# Mutating a nanobody against UPF0250 protein DSM104440_03682

The target was the bacterial UPF0250 protein DSM104440_03682.

Target sequence: MQSPPDPSQSPLQFPTVFPIKVMGRREDGFAQVVSEITLKHAPDFHPETIEMRSSKNGRYISFTVTINAKSREQLDALYSELSKHPMVLMVL

Starting nanobody, numbered sequentially along the chain: QLQLVESGGGLVQAGGSMRLSCAASGTYPLYAAGWHRQAPGKQRELVAKIIHGYTLYDDSVKGRFTISRDNTKNTVYLQMNSLKVEDTAVYYCAADLDENSDRFYWGQGTQVTVSS

Computed backbone of the complex, before any changes:
């Protein structure tokens, strides 16, 4: 049985579509690293849906991966691995 | 142009508590925010993050640190309890204003030093 969401405190209800933004410097292989880590934790992720944007000065690049998040444990594991990768400056 | 300003760092004894603040200049609410830290000789690491109702903590700080935000002040907080010498680092705030932004923002960092 699920509790109704509390508007003042909104715990995530799973499954949920969840976008994750991964930012780093423009480097060869960065897109593949982000896609591979995402697929490892979310095998139903569709790599063709990854969105890419460059910063205005072109020095940084961000990828948005959108997954069907099935649990907090899955999200925690994915964020942790992304945030520790040397190519990744920020995960939001 | 958005600026993030960290404050609240300093010297504290092991076992003590400290609260860091990260104030964003401007009137737009923060979309996502996080704290990272960098100890001497180590890579910068994610400490805590908040986006919508999701919070994430590094395993080394779970149960001791709490991230929160006050959207009326565009400010993000990191409450650090039960501090250890290993928590000594420069702490950086990072934030994003909306899901469509391709910019990332870092503060200049605030030093936290935990003495035994």
């Amino acid at each position: 049985m699920q509790s109704p969401p509390d508007p003042s405190q909104s715990p995530l209800q799973f499954p949920t579509v969840f976008p994750i933004k991964v930012m780093g410097r423009r480097e060869d292989g960065f897109a593949q690293v982000v896609s591979e880590i995402t697929l490892k934790h979310a095998p139903d992720f569709h790599p063709e849906t990854i969105e890419m944007r460059s910063s205005k000065n072109g020095r940084y690049i961000s990828f948005t991966v959108t997954i069907n998040a099935k649990s907090r444990e899955q999200l925690d594991a994915l964020y942790s691995e992304l945030s520790k990768h040397p190519m990744v400056l920020m995960v939001l | 142009q958005l600026q993030l300003v960290e404050s609240g760092g300093g010297l504290v004894q092991a076992g003590g508590s400290m609260r860091l603040s990260c104030a964003a200049s401007g009137t737009y609410p923060l979309y996502a925010a996080g704290w990272h830290r960098q100890a001497p000789g180590k890579q910068r690491e994610l400490v805590a993050k908040i986006i919508h109702g999701y919070t994430l903590y590094d395993d080394s700080v779970k149960g001791r640190f709490t991230i929160s935000r006050d959207n009326t002040k565009n400010t993000v907080y990191l409450q650090m309890n039960s501090l250890k010498v290993e928590d000594t680092a420069v702490y950086y705030c990072a934030a994003d204003l909306d899901e469509n932004s391709d910019r990332f923002y870092w503060g200049q960092g605030t030093q936290v030093t935990v003495s035994s």

All structures and binding effects described here came from computation, not measurement.

## Candidate 1: L56K

L56K left predicted binding essentially unchanged. In the binder's CDR2, Leu56 had rested against Asp76 and Tyr79 on a target helix. The lysine variant could not be placed reliably, so its contacts offered no explanation. The starting design remained the baseline.

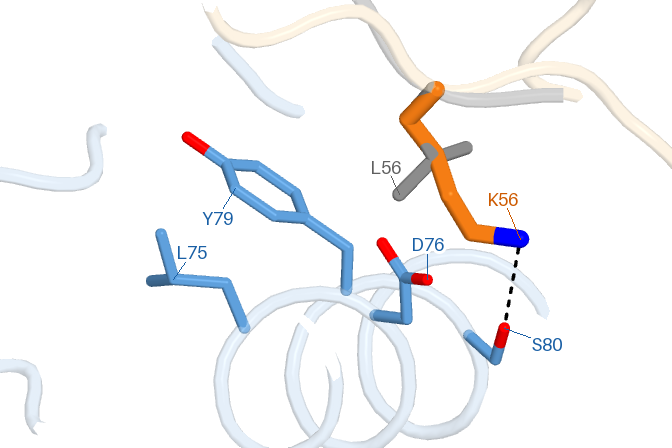
L56K, with the old side chain gray, the new one orange, and target Leu75, Asp76, Tyr79 and Ser80 blue. In every panel, a dashed line is a polar contact in that particular model; the text follows the consensus of the predictions, so the two can differ.

## Candidate 2: L56Y

L56Y was predicted to improve binding. Tyr56 kept the contacts with target Asp76 and Tyr79 and also reached Ser80, while binder Tyr54 gained a hydrogen bond to the backbone of target Leu75. The ring probably covered the helix better than leucine had. This candidate became the baseline.

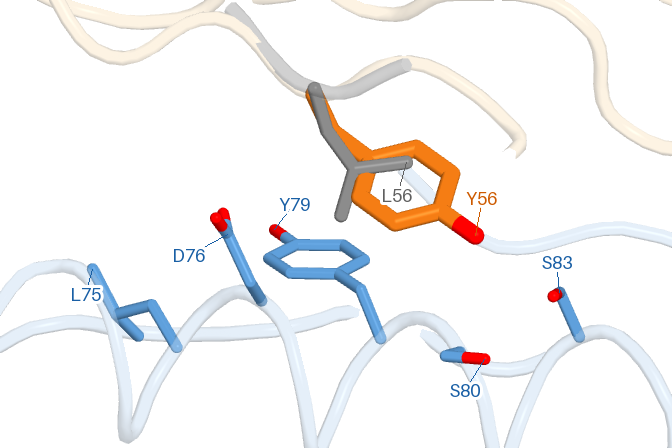
L56Y beside target Asp76, Tyr79 and Ser80.

## Candidate 3: T55I+D102F

With T55I+D102F, predicted affinity stayed about level. Binder Asp102, in CDR3, had lain against target Arg53, and Phe102 extended this to Met23, Ser54, Ser55 and Tyr60 through Ser62. However, binder residue 55 lost its backbone hydrogen bond to target Arg72. Gains and losses may have cancelled, and neither mutation was kept.

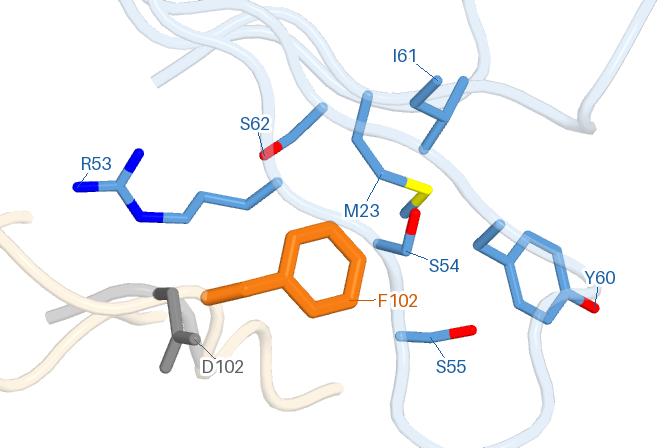
D102F among target Met23, Arg53, Tyr60 and Ser62.

## Candidate 4: Y56K+D98E

Y56K+D98E reduced predicted binding. Lys56 met the same helix residues as the tyrosine and even hydrogen-bonded to target Ser80. Binder Asp98 had only grazed target Lys21, and Glu98 found no lasting partner. Losing the ring at 56 was a plausible cause, though not tested alone against this baseline, which stood.

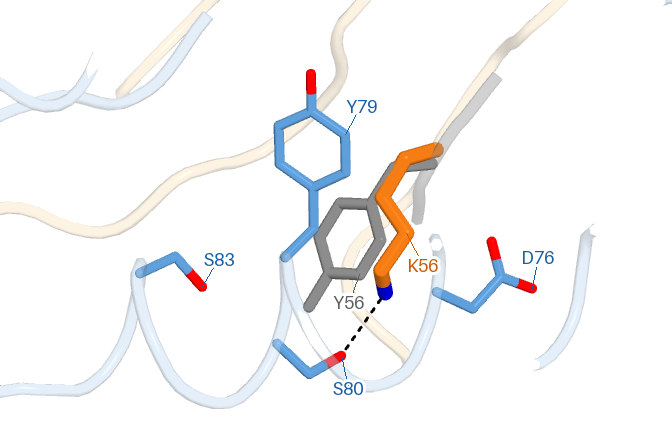
Y56K next to target Asp76, Tyr79, Ser80 and Ser83.

## Candidate 5: S101E+F104L

S101E+F104L made no clear difference to predicted binding. Glu101 lost the backbone hydrogen bond that serine had made to target Lys21. Leu104 retained the phenylalanine's contacts with target Met23 and Met90 and added Lys21, suggesting that another hydrophobic side chain could serve there. The pair was not adopted.

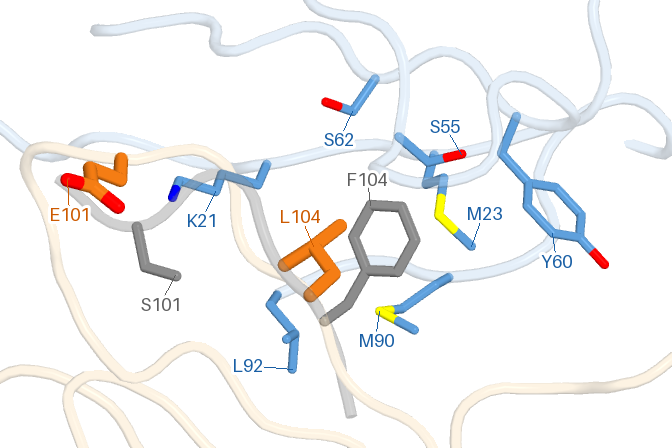
F104L and S101E with target Lys21, Met23 and Met90.

## Candidate 6: H52Y+G53F

The H52Y+G53F candidate was predicted to bind more weakly. Binder His52 and Gly53 had skimmed the target loop around Ser10. Phe53 now leaned on target Pro11, Tyr52 made no consistent contact, and binder Tyr54 lost its hydrogen bond to target Leu75. Two large rings may have been too much for this part of CDR2, and both were dropped.

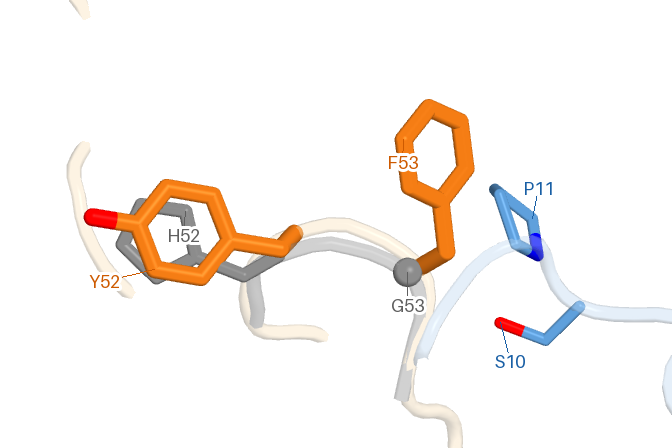
G53F and H52Y near target Ser10 and Pro11.

## Candidate 7: T55I+D102G

Predicted binding was about the same after T55I+D102G. This time Ile55 preserved the hydrogen bond to target Arg72, which used the binder's backbone and so did not require threonine. Gly102 exchanged packing against target Arg53 for a backbone hydrogen bond to Ser62. The aspartate side chain appeared dispensable, but the baseline was retained.

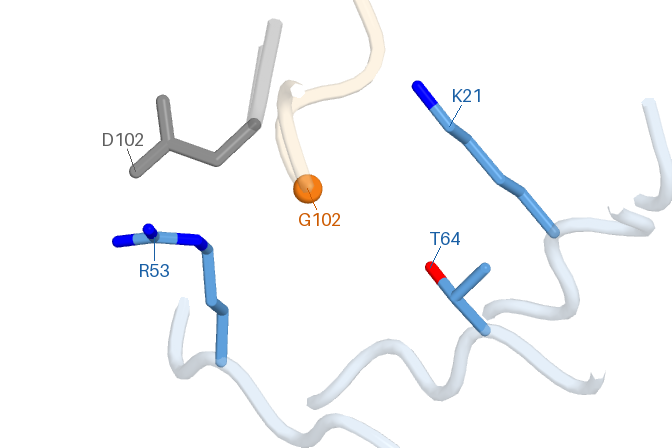
D102G with target Lys21, Arg53 and Thr64.

## Candidate 8: G34K+I51V+Y54F+R103Q

G34K+I51V+Y54F+R103Q gave far lower predicted affinity. In the baseline, binder Tyr54 sat among target Leu12, Phe18, Arg72, Leu75 and Tyr79, hydrogen-bonding to Asp76 and to the backbone of Leu75 and Asp76. Binder Ile51 touched target Phe18, while Gly34 and Arg103 of the binder made only marginal contacts.

Removing the tyrosine hydroxyl could have broken those bonds, and lysine might not have fitted in a glycine's space. With four mutations and no dependable model of the complex, neither idea could be confirmed. The set was discarded.

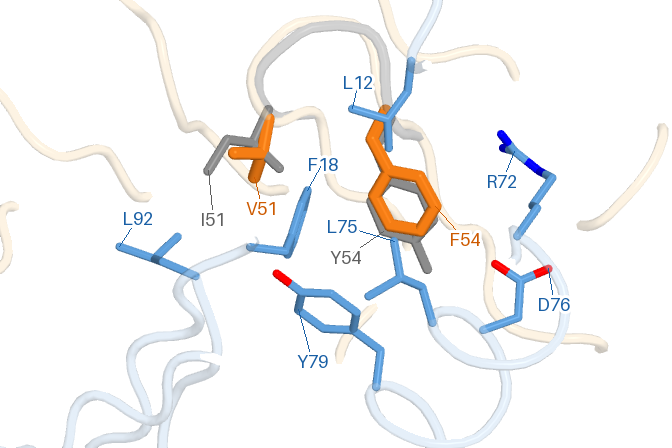
Y54F and I51V laid onto the earlier design's pose, with target Phe18, Leu75, Asp76 and Tyr79.

## Candidate 9: G53N+T55I+Y56F+D96G

The modelled interface improved with G53N+T55I+Y56F+D96G. Asn53 settled against target Ser10 and Leu12, and Ile55 kept the backbone bond to target Arg72. Phe56 covered the same helix residues as tyrosine, suggesting that the hydroxyl was unnecessary. Gly96 gave up a salt bridge to target Lys21.

The binder also shifted. The backbones of its Glu99 and Asn100 formed hydrogen bonds to target Lys21 and Arg53, respectively, its Lys49 bonded to the backbone of target Val91, and its Ile51 left target Phe18. Glycine may have let CDR3 rearrange, but no single mutation could be credited. All four entered the baseline.

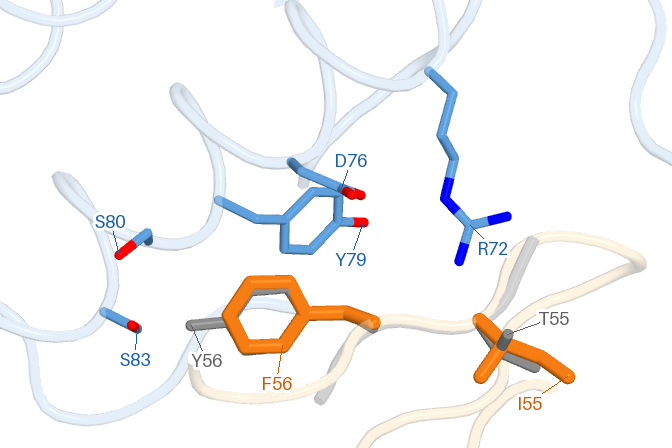
Y56F and T55I alongside target Arg72, Asp76, Tyr79 and Ser80.

## Candidate 10: F56W+F104W

F56W+F104W was predicted to impair binding severely. Trp56 kept the helix contacts, and Trp104 added target Leu92 to Met23 and Met90, although binder His36 lost touch with Met90. These modest changes did not explain so large a drop; one or both indoles may have been too bulky. Both phenylalanines stayed.

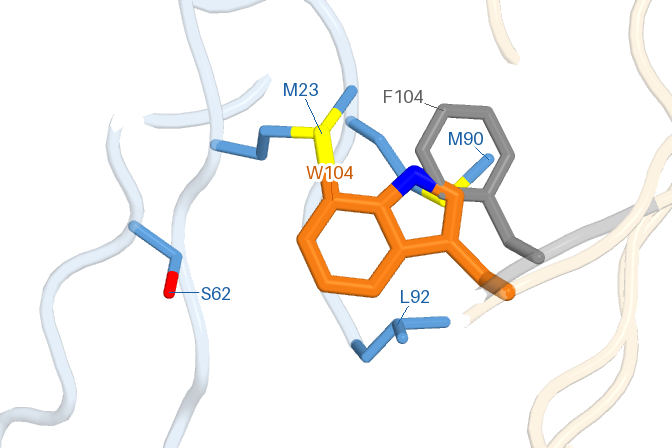
F104W among target Met23, Ser62, Met90 and Leu92.

## Candidate 11: K49F+D102E

K49F+D102E scarcely moved predicted affinity. Binder residue 49 traded its hydrogen bond and packing at target Val91 for contact with Tyr79. Glu102 lost the aspartate's hydrogen bond to target Ser62 and only brushed the surface. New aromatic packing may have offset the lost polar contacts. Neither mutation was carried forward.

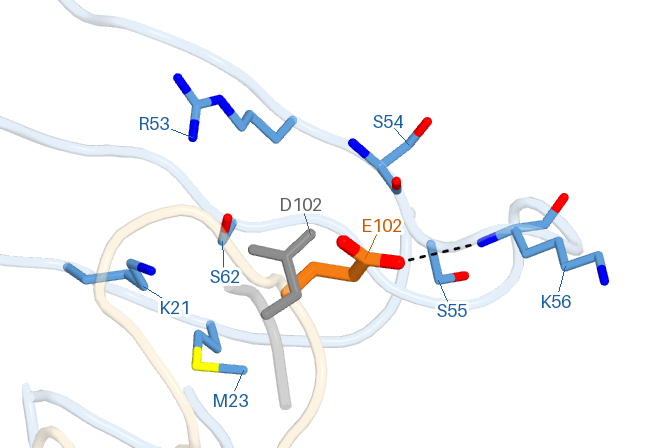
D102E near target Arg53, Ser54, Ser55 and Ser62.

## Candidate 12: I51N+N53G+D102T+F104V

For I51N+N53G+D102T+F104V, predicted binding was effectively unchanged. In a shifted pose, Gly53 formed a backbone-to-backbone hydrogen bond with target Leu12, and Thr102 hydrogen-bonded to target Thr64 instead of Ser62. Meanwhile Asn51 gave up target Leu92 for a faint contact with Phe18, and Val104 reached target Lys21 and Met23 but no longer Met90. Lost hydrophobic contact may have balanced the gains, and the baseline held.

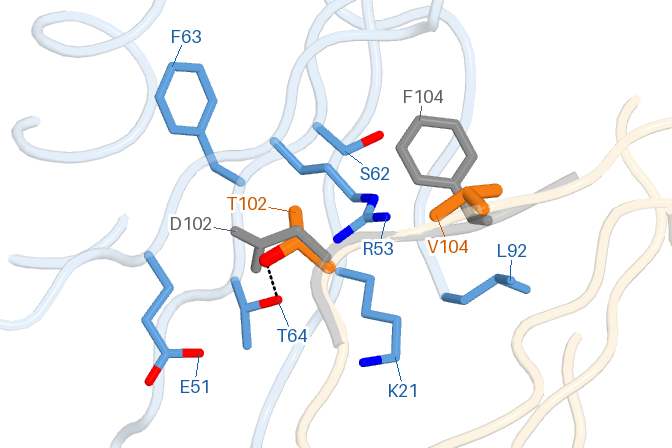
D102T and F104V, with the old binder laid onto the new pose, near target Lys21, Arg53, Ser62 and Thr64.

## Candidate 13: I51Q+N53G

The I51Q+N53G candidate was predicted to bind more tightly. The pose shifted, and Gly53 again bonded to the backbone of target Leu12. Gln51 lay against target Phe18, where isoleucine had been on Leu92, and binder Lys49 moved its hydrogen bond from target Val91 to Tyr79.

Candidate 12 had shared N53G, so the difference might have reflected glutamine's longer reach or the retention of binder Asp102 and Phe104. Both mutations were kept, restoring the original glycine at 53.

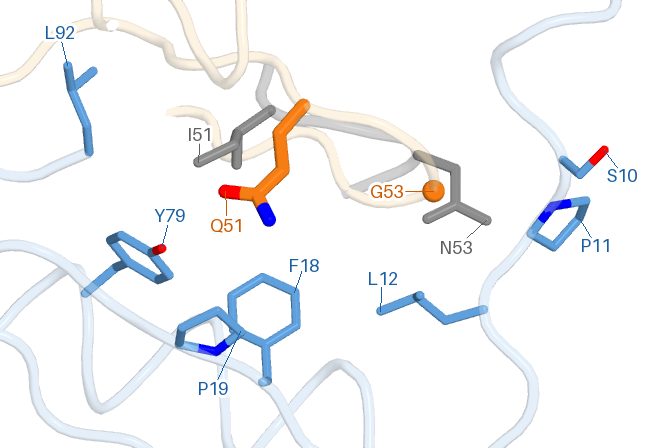
N53G and I51Q with target Ser10, Leu12, Phe18 and Leu92.

## Candidate 14: A32I+I55E

A32I+I55E was neutral for predicted binding. In CDR1, Ile32 touched target Leu92 as alanine had, and Glu55, like the isoleucine before it, only grazed target Arg72. Elsewhere, binder Trp106 reached target Tyr60, while binder Gly53 lost its bond to target Leu12. Neither new side chain found a new partner, and the baseline stayed in place.

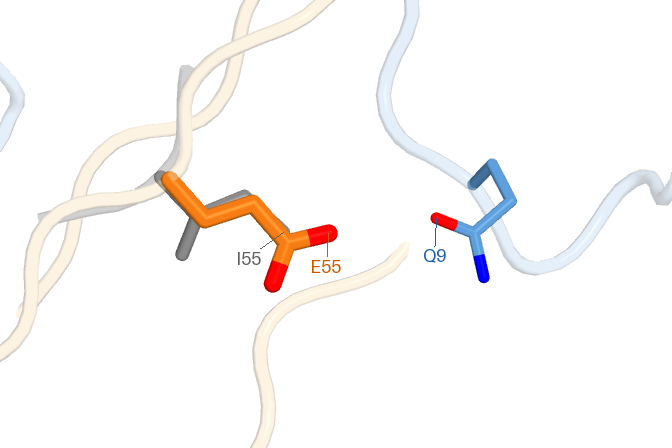
I55E shown with target Gln9.

## Candidate 15: I50T+H52T+F56Y+E99W

Predicted affinity remained similar with I50T+H52T+F56Y+E99W. Thr50 and Thr52 made less contact with the target's N-terminal stretch than their predecessors, while Trp99 rested on target Pro19. Tyr56 matched phenylalanine's contacts with target Asp76, Tyr79 and Ser80, consistent with either ring suiting the helix. None of the four was retained.

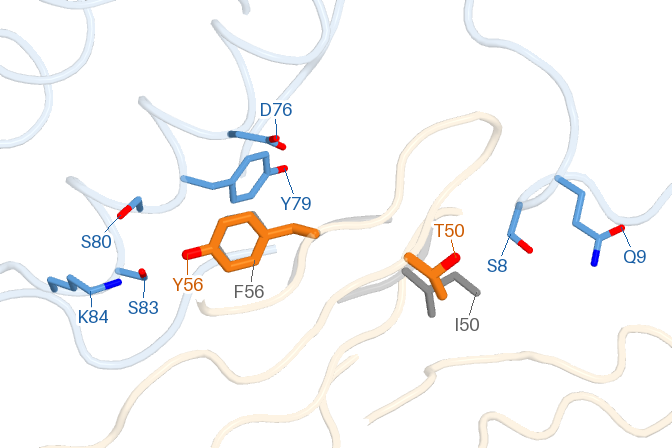
F56Y and I50T with target Ser8, Gln9, Asp76, Tyr79 and Ser80.

## Candidate 16: D58G+D102T

Predicted affinity was higher with D58G+D102T. Two salt bridges disappeared, from binder Asp58 to target Lys84 and from binder Asp102 to target Arg53. However, binder Asp59 took over the bridge to Lys84, and Thr102 fitted against target strand residues Glu51 and Thr64. Target Pro19 also gained packing from binder Tyr31 and a hydrogen bond to its backbone from binder Gln51.

These replacements apparently outweighed the losses, though neither mutation was tested alone. The pair joined the baseline.

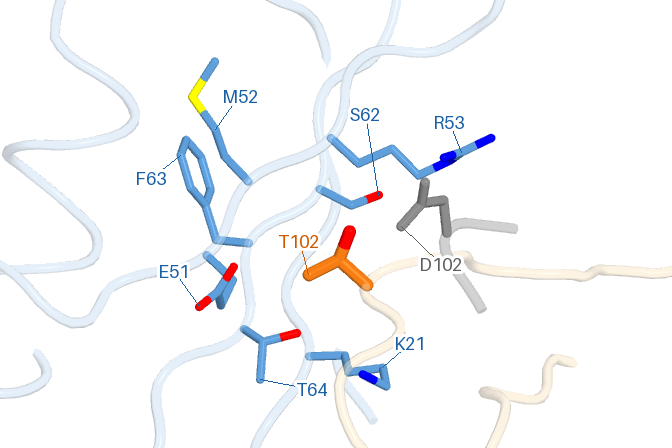
D102T beside target Glu51, Arg53 and Thr64.

## Candidate 17: K49W+Q51Y+R103D+F104D

With K49W+Q51Y+R103D+F104D, the modelled interface deteriorated sharply. Binder Phe104 had occupied a largely hydrophobic patch including target Val22, Met23, Met90, Val91 and Leu92; in the shifted pose, Asp104 hardly reached Met23. Trp49 and Tyr51 kept their packing but lost hydrogen bonds to target Tyr79 and Pro19, respectively.

Asp103 replaced a like-charge approach to target Arg53 with a salt bridge to Lys56, which did not rescue the set. Putting a charge in place of the ring at 104 was a likely cause, though not isolated. The mutations were rejected.

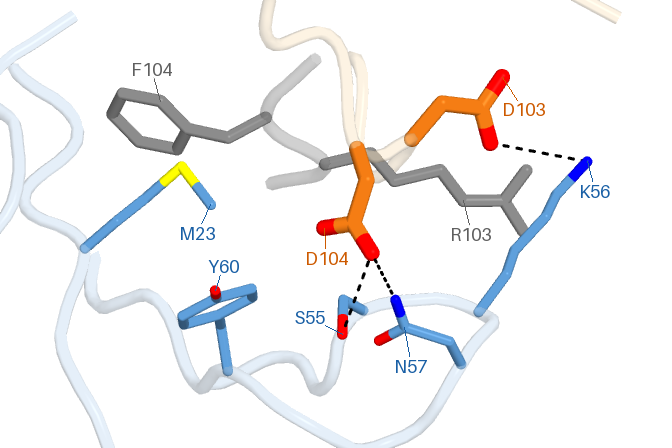
F104D and R103D, with the old binder laid onto the new pose, near target Met23, Lys56 and Tyr60.

## The final design

Candidate 16 was the best overall, with predicted binding far above that of the starting nanobody. Its net mutations were I51Q+T55I+L56F+D58G+D96G+D102T, and its interface was modelled with confidence.

Final sequence: QLQLVESGGGLVQAGGSMRLSCAASGTYPLYAAGWHRQAPGKQRELVAKIQHGYIFYGDSVKGRFTISRDNTKNTVYLQMNSLKVEDTAVYYCAAGLDENSTRFYWGQGTQVTVSS

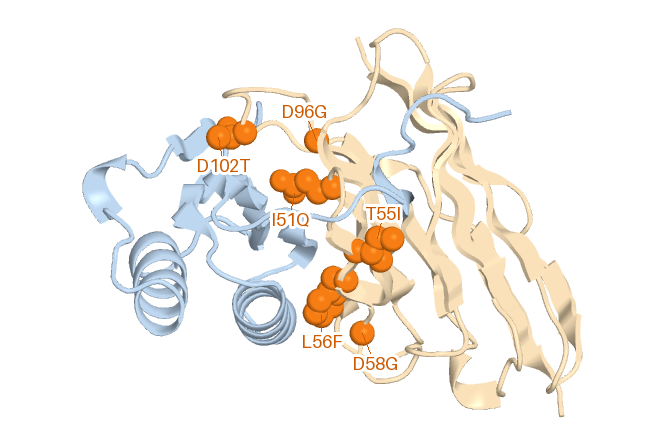
The whole final complex, with the target pale blue, the binder pale orange, and side chains that differ from the start as orange spheres.

## What this target wants from a binder

Along the target helix from Arg72 to Lys84, the predictions favored two aromatic binder residues. Tyr54 combined packing with hydrogen bonds to target Asp76, while phenylalanine or tyrosine at 56 covered target Asp76, Tyr79 and Ser80. L56Y was the only gain traced to a single mutation. Nearby, binder Lys49 hydrogen-bonded to target Tyr79, and an aspartate at binder position 58 or 59 paired with target Lys84.

On the target strands around Met23, Met90 and Leu92, the predictions favored hydrophobic cover, centered on binder Phe104 and supported by His36, Ala94 and Trp106. Binder Gln51 supplied packing against target Phe18 and a hydrogen bond to the Pro19 backbone. Small residues suited binder position 53, whereas 55 and 102 tolerated varied side chains.

The predictions disfavored paired large rings at binder positions 52 and 53, paired tryptophans at 56 and 104, and combinations that replaced the ring at 56 with lysine, put aspartate at 104 or removed the Tyr54 hydroxyl. Each of these warnings came from several mutations made together, so the individual causes remained inferences.